# Tuning a nanobody against a bacterial MIP18 family-like protein

The target is a bacterial protein containing a MIP18 family-like domain. The site is mostly loops, with a little helix, and includes the aromatic C-terminal tail of the sequence shown.

Target: MITEELVRAALTNVVDPEIGLDIVNLGLVYRIDVLENGHLVDIDMTLTTPACPAGPQIIEQARQAVLSLADVYKGLEEVKINLVWTPFWNPSLMSEDAREELGFY

Starting nanobody: EVQLVESGGGLVQPGGSLRLSCAASGSLENVVIVAWYRQAPGKGRELVAGILLGIYTYYADSVKGRFTISRDNAKNTLYLQMNSLRPEDTAVYYCAFLLKDRYTGRKERYWGQGTLVTVSS

A model of the two together, with the target as the first chain:
């Protein structure tokens, strides 16, 4: 059965093109729920700013990265990405590794 | 290629103020971070203040409320306003720009030459 950990791992393949770090290490993924016995994955995520020009690309890449898990986990049928702004993203949400890579700690 | 030239350092008494400037020239596309670092004698270089993506500011705890980072994009100049200076602020101050190469995705950090700030009676 698909798990939150597997979903989070898939999302590390999605890179914010402005910063050059993946959306998990940037702290853009707020919630991952595996629902309906693994048939539905429901995700809340945000962007570094509401004006992010790469926003639509990042959202679609996230959906496709998680959907690719269906190649192994055949029960996965639907991935829902919710774009949320509460809380607004800020750099304190980045992982320690991300802050160290950017030299911004 | 980016060139950074700092100015505004000098000798100042405790409680005084200085404003550092960093004039940036060259190919300034895709700037991810602009920042001030400092290096005190015998110590490692530390981040003092920074701006991420032109929006998010950071200050080291030791300078919060006393230092203000700002940027004038029209002049390509980064500033550090330093108020209520203390002897422990004595250091060489460096500006740094982190750019992301649009073609390769590689991040490269450029440094200025440094400007000395001495806080002493």
């Amino acid at each position: 059965m698909i798990t939150e950990e597997l979903v989070r791992a898939a999302l590390t393949n999605v890179v914010d093109p402005e910063i050059g770090l993946d959306i998990v290490n940037l702290g853009l993924v707020y919630r991952i729920d595996v629902l309906e016995n693994g048939h539905l994955v429901d995700i809340d995520m945000t962007l570094t700013t509401p004006a992010c020009p790469a926003g639509p690309q990042i959202i679609e890449q996230a959906r496709q990265a998680v959907l690719s898990l269906a190649d192994v986990y055949k029960g996965l049928e639907e991935v829902k990405i919710n774009l949320v702004w509460t809380p607004f993203w800020n750099p304190s949400l980045m992982s320690e590794d991300a802050r160290e890579e950017l030299g911004f700690y | 290629e980016v060139q950074l030239v700092e100015s505004g350092g000098g000798l100042v008494q405790p409680g005084g103020s200085l404003r550092l400037s960093c004039a940036a020239s060259g190919s300034l596309e895709n700037v991810v971070i602009v920042a001030w670092y400092r290096q005190a004698p015998g110590k490692g270089r530390e981040l003092v203040a920074g701006i991420l993506l032109g929006i998010y500011t950071y200050y080291a705890d030791s300078v919060k409320g006393r230092f203000t980072i700002s940027r004038d994009n029209a002049k390509n100049t980064l500033y550090l306003q330093m108020n209520s200076l203390r002897p422990e602020d004595t250091a060489v101050y460096y500006c740094a720009f982190l750019l992301k190469d649009r073609y390769t995705g590689r991040k490269e950090r450029y440094w200025g030459q440094g400007t000395l700030v001495t806080v002493s009676s």

Numbering runs sequentially along each chain, not by an antibody scheme. All structures and outcomes here come from computation, not from an assay.

Initially, the binder's CDR2 lies against target Ile19, Thr48, Trp89 and Pro91, while CDR3 reaches target Pro17, Gly20, Glu101 and Leu102. CDR1, CDR2 and framework residues gather around target Phe104. Each round modifies the best design so far, called the reference.

## The CDR2 edge and the residues facing target Leu102

Round 1, Y56M, tightens the predicted hold on the target. Binder Tyr56 hydrogen-bonds to the target's Thr48 backbone and rests on Trp89 and Pro91, whereas methionine lies against Trp89 and Asn90. Elsewhere, binder Tyr37 gains target Tyr105 and binder Arg109 bonds to the target's Glu101 backbone, which may offset contacts lost by binder Leu52 and Tyr58. This becomes the reference.

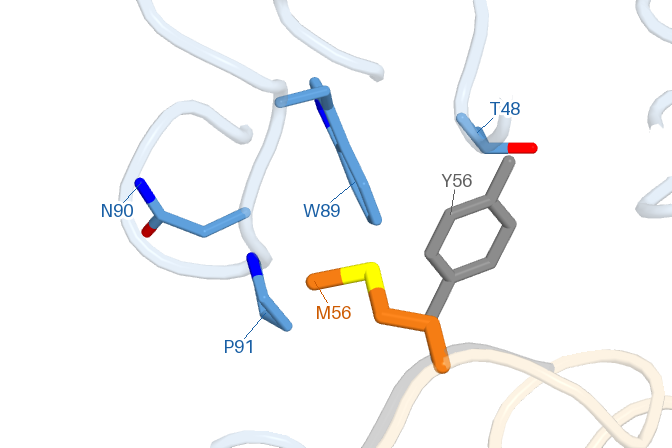
Y56M near target Thr48, Trp89, Asn90 and Pro91, with the old binder overlaid on the new pose (old side chain gray, new orange, target blue). Here and below, any dashes link polar atoms that lie close in one sampled model; some don't hold up in repeat predictions, and the text doesn't count them.

In round 2, calculations indicate that L98I strongly disfavors complex formation. Binder Leu98 leans on target Leu102, and the isoleucine variant has no reliable placement. Both side chains are similarly hydrophobic, so branching next to the backbone may be the problem.

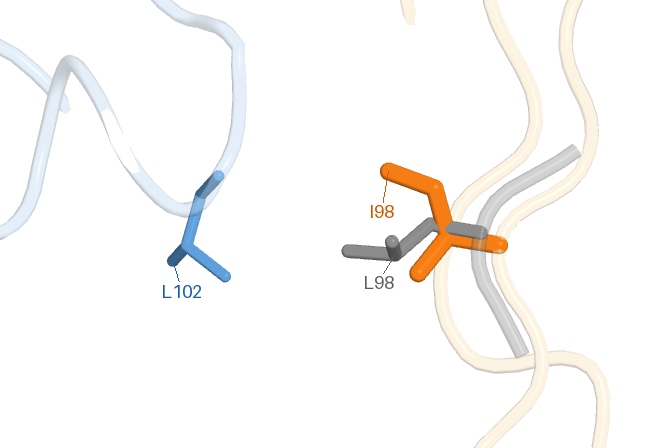
L98I beside target Leu102, with the variant overlaid on the earlier pose.

Round 3's V32I+I33V variant is predicted to bind more avidly than the reference. Binder residue 32 still only grazes target Glu18 and Ile19, and now also Leu102. The smaller residue 33 keeps target Phe104 but eases off Leu102. Shifting bulk between neighbors may improve the fit, though neither change is isolated. Both are kept.

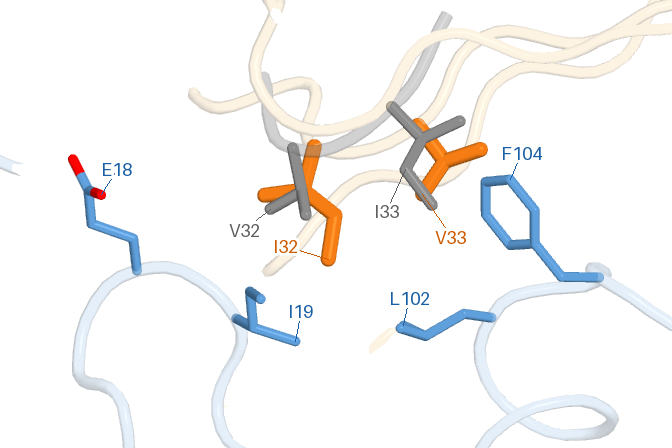
V32I+I33V with target Glu18, Ile19, Leu102 and Phe104.

## Hydrophobic contacts across the CDRs

Round 4, V33T+L53N, greatly destabilizes the modelled complex. In the reference, binder Val33 touches target Phe104 and binder Leu53 covers target Glu18 and Ile19. The variant cannot be placed with confidence, plausibly because these similarly sized but polar replacements suit greasy partners poorly.

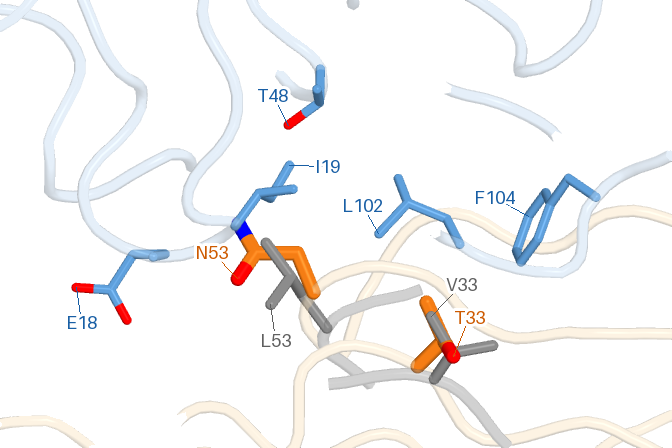
V33T+L53N with target Glu18, Ile19, Thr48, Leu102 and Phe104.

In round 5, Y58R is predicted to reduce affinity sharply. Binder Tyr58 lies against target Pro91 and Phe104, and arginine yields no dependable complex in this background. The contacts do not reveal why.

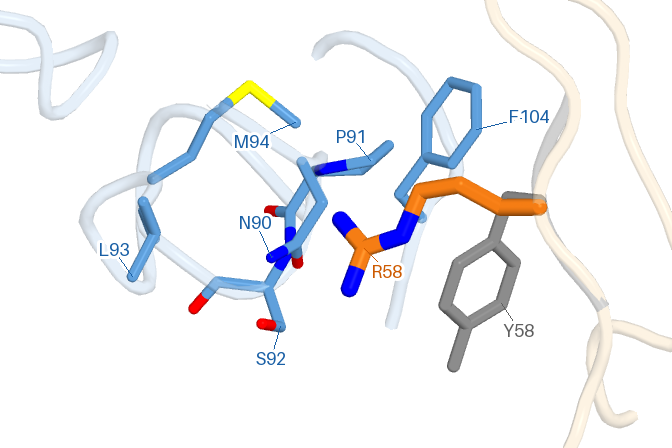
Y58R overlaid on the earlier pose, near target Pro91, Met94 and Phe104.

Round 6, L52W+M56L, leaves the computed hold far looser. Binder Leu52 contacts target Ile19 and Trp89, and binder Met56 contacts target Thr49 and Trp89. No clear binding mode survives. The bulky indole may crowd the site, or branched leucine may fit less easily than flexible methionine.

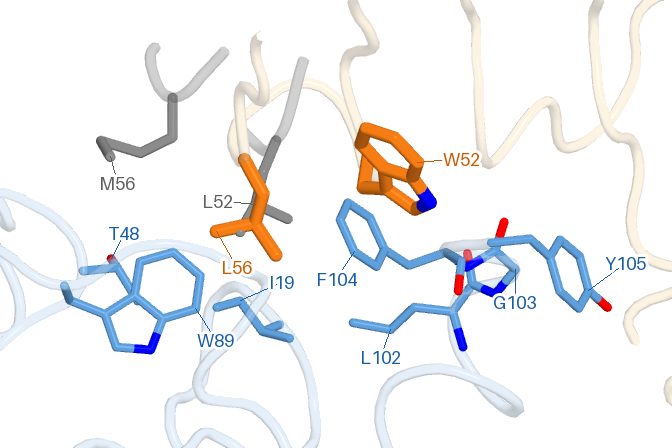
L52W+M56L with target Ile19, Thr48, Trp89 and Phe104.

In round 7, L98P+K100I heavily disfavors association in the calculations. In the reference, binder Leu98 meets target Leu102, while binder Lys100 bonds to the target's Pro17 backbone and lies along Ile19 and Gly20. The variant's position is uncertain. Proline could distort CDR3, and isoleucine has no side-chain hydrogen-bond donor.

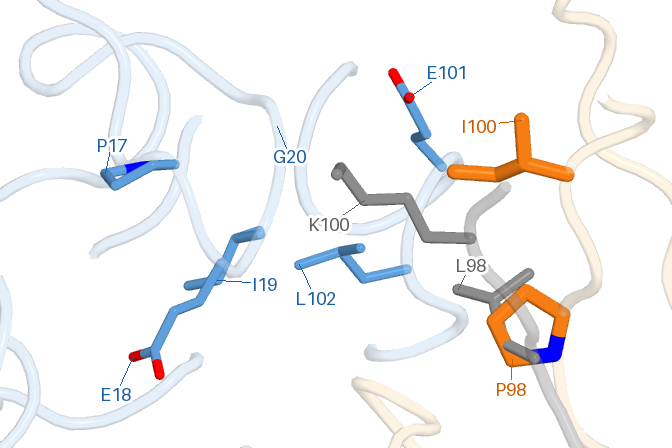
L98P+K100I overlaid on the earlier pose, with target Pro17, Ile19, Gly20 and Leu102.

Round 8's I32V+L98V variant is expected to bind much less avidly. It shortens both binder Ile32, which skims target Glu18, Ile19 and Leu102, and binder Leu98, which rests on that same Leu102. No trustworthy arrangement emerges. Round 2 makes position 98 the likelier culprit, since valine also branches near the backbone.

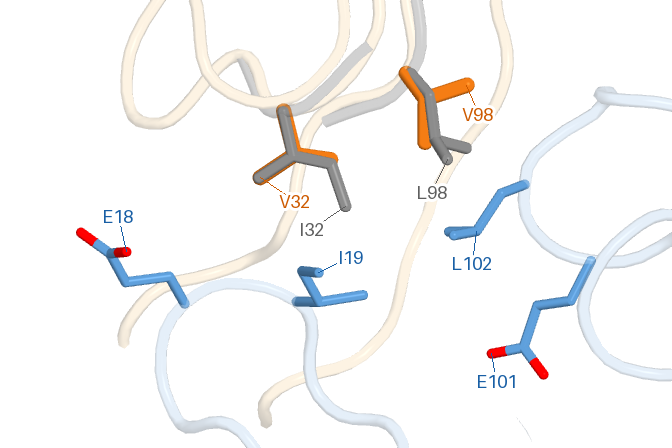
I32V+L98V overlaid on the earlier pose, with target Glu18, Ile19, Glu101 and Leu102.

## CDR2 and the CDR3 loop

In round 9, M56Y+G105N improves the computed affinity. Binder residue 56 trades methionine's contacts with target Thr49 and Trp89 for tyrosine's original ones: the Thr48 backbone bond and packing against Trp89 and Pro91. Binder Asn105 reaches target Gly20, where glycine had no lasting contact. Binder Leu52 also recovers target Pro91 and Phe104, though it leaves Ile19. Since methionine was favored in round 1, the gain may come from asparagine or the altered CDR1 background. Both changes carry forward.

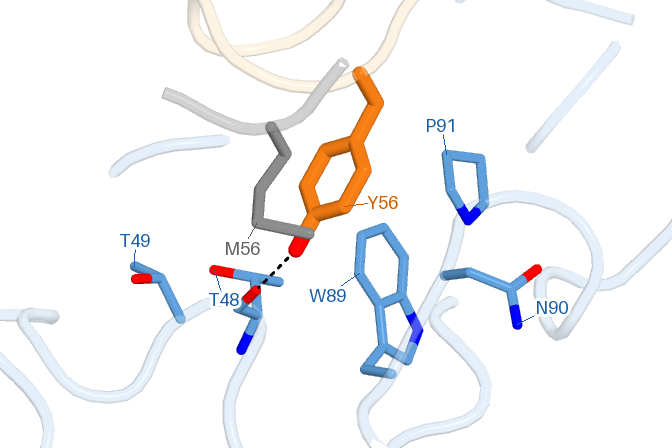
M56Y with target Thr48, Thr49, Trp89, Asn90 and Pro91.

Round 10, Y58L+L98W, severely destabilizes the predicted complex. Binder Tyr58 now lies against target Phe104 and Tyr105, and binder Leu98 against target Leu102. The variant finds no convincing docking position. Leucine may cover the aromatic tail less well, or tryptophan may be too large at 98.

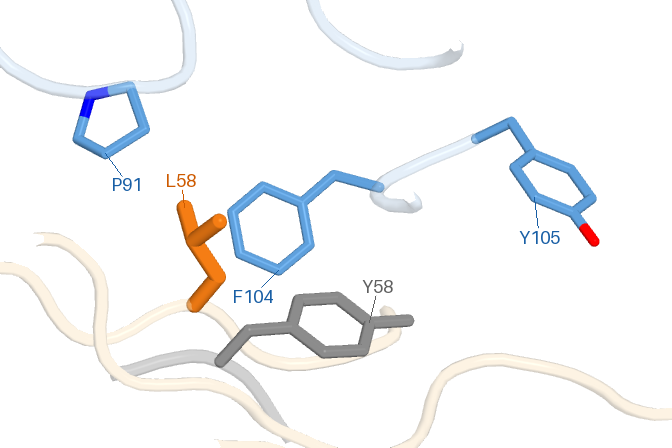
Y58L with target Pro91, Phe104 and Tyr105.

In round 11, Y58R+T104S is predicted to enhance affinity. Binder Arg58 keeps tyrosine's packing against target Phe104 and Tyr105 and adds a hydrogen bond to the Tyr105 backbone. Binder Tyr37 and Leu47 also gain contacts with that terminal residue. Arginine suits such a spot, having a long stem for packing and a tip that donates hydrogen bonds.

Binder residue 104 makes no persistent contact as threonine or serine. Because Y58R fared badly in round 5, its effect appears to depend on T104S, the round 9 changes, or both. This variant becomes the reference.

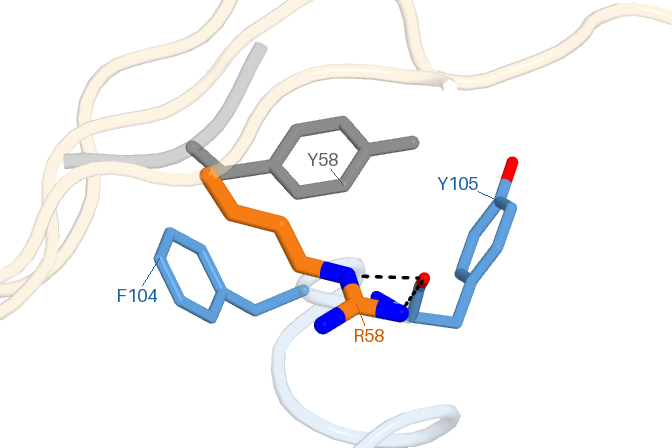
Y58R with target Phe104 and Tyr105.

## Around target Ile19 and Thr48

Round 12, L53P, loosens the modelled hold. Binder Leu53 spans target Ile19 and Thr48, while proline engages neither steadily. Binder Tyr56 also loses its bond to target Thr48, suggesting that proline disturbs the surrounding loop.

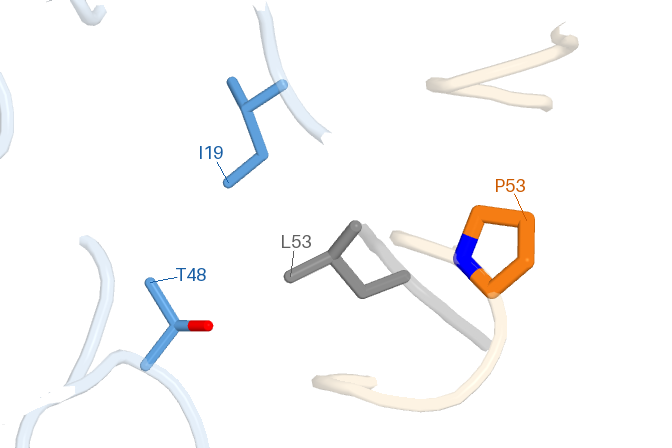
L53P with target Ile19 and Thr48.

For round 13, calculations show I51Y+L53H strongly disfavoring the complex. Binder residue 51 only brushes target Phe104 either way. Binder His53 keeps target Ile19 but exchanges Thr48 for Glu18. Binder Leu47 loses target Tyr105, and binder Arg58 sits near the like-charged target Arg99, so the damage may be partly indirect.

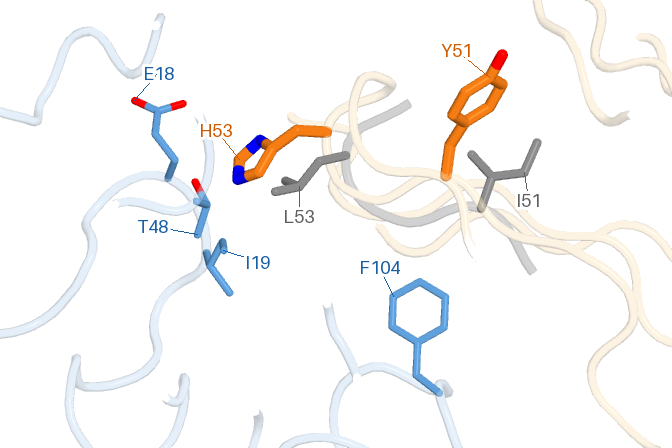
I51Y+L53H with target Glu18, Ile19, Thr48 and Phe104.

Round 14's Y56T+K100T variant is expected to bind far less avidly. Binder Thr56 retains target Pro91 but loses Trp89 and the Thr48 bond. Binder Thr100 bonds to the target backbone at Glu18 and Ile19 instead of Pro17. A new salt bridge from binder Arg102 to target Glu18 apparently cannot make up for the shorter reach.

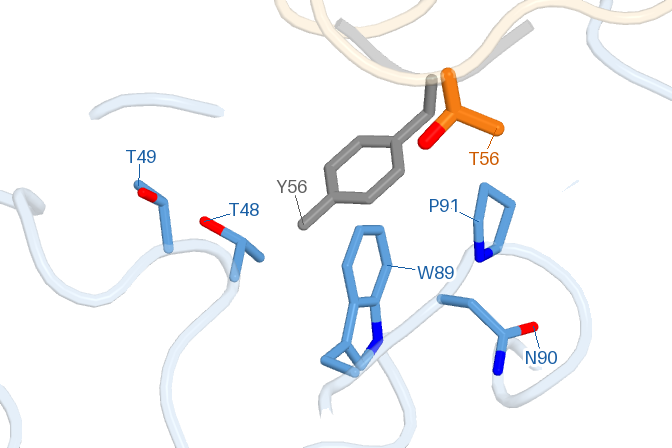
Y56T with target Thr48, Thr49, Trp89, Asn90 and Pro91.

In round 15, L53Y+Y56I brings a steep decline in computed affinity. The reference's Leu53 and Tyr56 together cover target Ile19, Thr48, Trp89 and Pro91, and the variant has no well-defined binding geometry. Isoleucine cannot supply tyrosine's hydroxyl, and a ring at 53 may be too bulky.

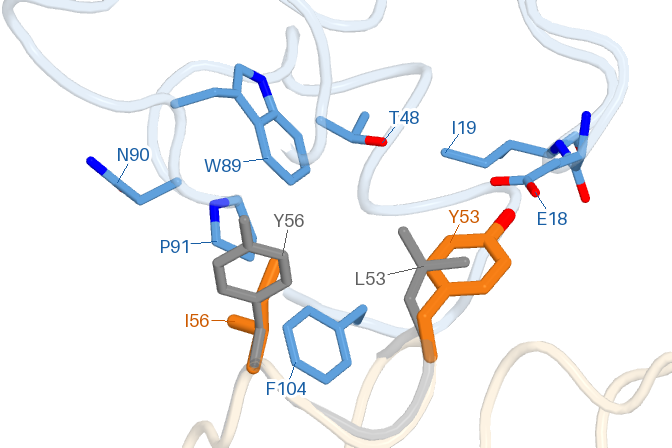
L53Y+Y56I overlaid on the earlier pose, with target Ile19, Thr48, Trp89 and Pro91.

## The target's C-terminal stretch and Gly20 loop

Round 16, R58W, destabilizes the modelled complex. Binder Trp58 keeps target Phe104 but gives up arginine's packing and hydrogen bond with Tyr105, which binder Leu47 also loses. A larger aromatic surface seems no substitute for securing the chain end.

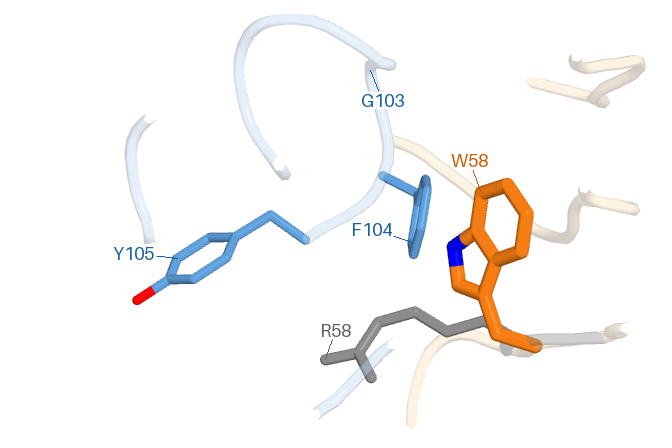
R58W with target Gly103, Phe104 and Tyr105.

In round 17, V33I+K107L is predicted to reduce affinity greatly. Binder Lys107 bonds to the target backbone at Ile19 and Gly20, lies along Leu21, Glu101 and Leu102, and forms a salt bridge with Glu101. Leucine makes only glancing contact there. Losing the charged amine probably outweighs binder Ile33's closer packing against target Leu102 and Phe104.

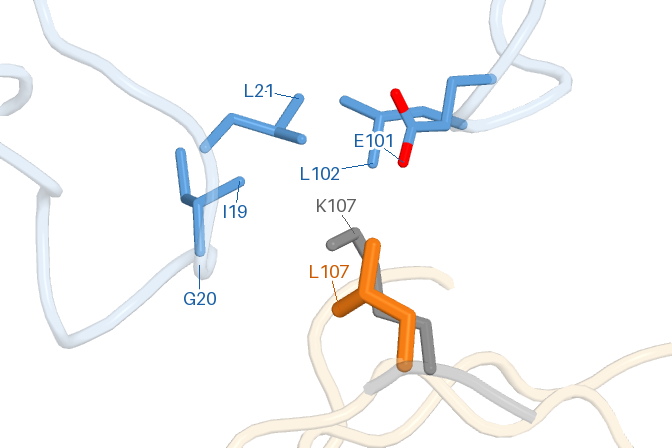
K107L with target Ile19, Gly20, Leu21, Glu101 and Leu102.

Round 18, G50E+N105L, leaves the predicted hold looser. Binder Gly50 hardly meets target Phe104, whereas glutamate forms a salt bridge with target Arg99. Binder Leu105 keeps target Gly20 and adds Val15. However, binder Tyr37 and Leu47 lose their hydrogen bonds to the target's tail, which may cost more than the new contacts return.

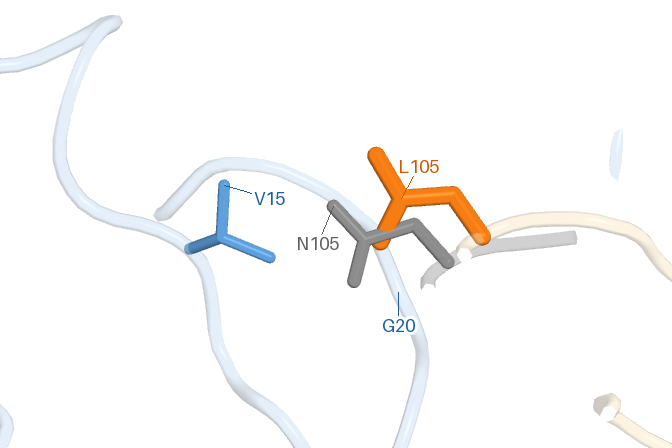
N105L with target Val15 and Gly20.

## What this target wants

The best design is the round 11 variant, V32I+I33V+Y58R+T104S+G105N relative to the start. It is predicted to bind far better than the starting nanobody, with a confidently modelled interface.

Final nanobody: EVQLVESGGGLVQPGGSLRLSCAASGSLENVIVVAWYRQAPGKGRELVAGILLGIYTRYADSVKGRFTISRDNAKNTLYLQMNSLRPEDTAVYYCAFLLKDRYSNRKERYWGQGTLVTVSS

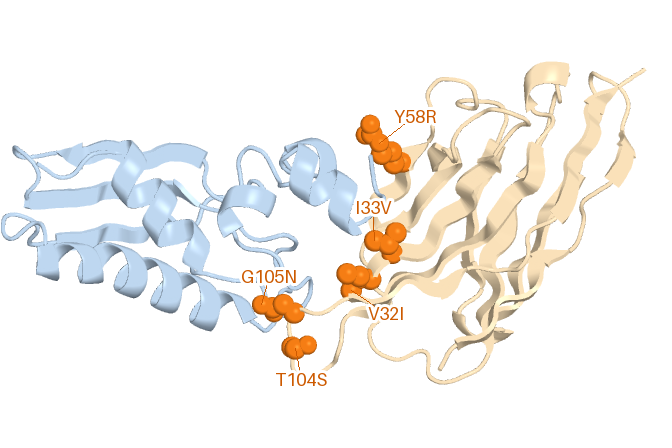
The final complex, with the target pale blue, the binder pale orange and side chains that differ from the start as orange spheres.

The predictions favor hydrophobic packing combined with hydrogen bonds to the target's exposed backbone. For packing, they favor leucine at binder positions 52 (on target Pro91 and Phe104), 53 (on target Ile19 and Thr48) and 98 (on target Leu102), along with the binder's Ile32 and Val33 pair. Binder position 56 does best with a side chain that reaches target Trp89: tyrosine or, depending on context, methionine.

For hydrogen bonds, they favor long, basic binder residues: Lys100 at target Pro17, Lys107 between the target's Gly20 loop and Glu101, and, in the final background, Arg58 at target Tyr105. Binder Tyr37, Leu47 and Arg109 also hold the target's C-terminal stretch, though they are never varied.

The predictions argue against proline at binder position 53, tryptophan at 58 and even a conservative swap at 98. Variants that replace binder Lys100 or Lys107 also fare poorly, though always alongside another change. Be wary, too, of new contacts that come at the expense of the framework's grip on the target's tail.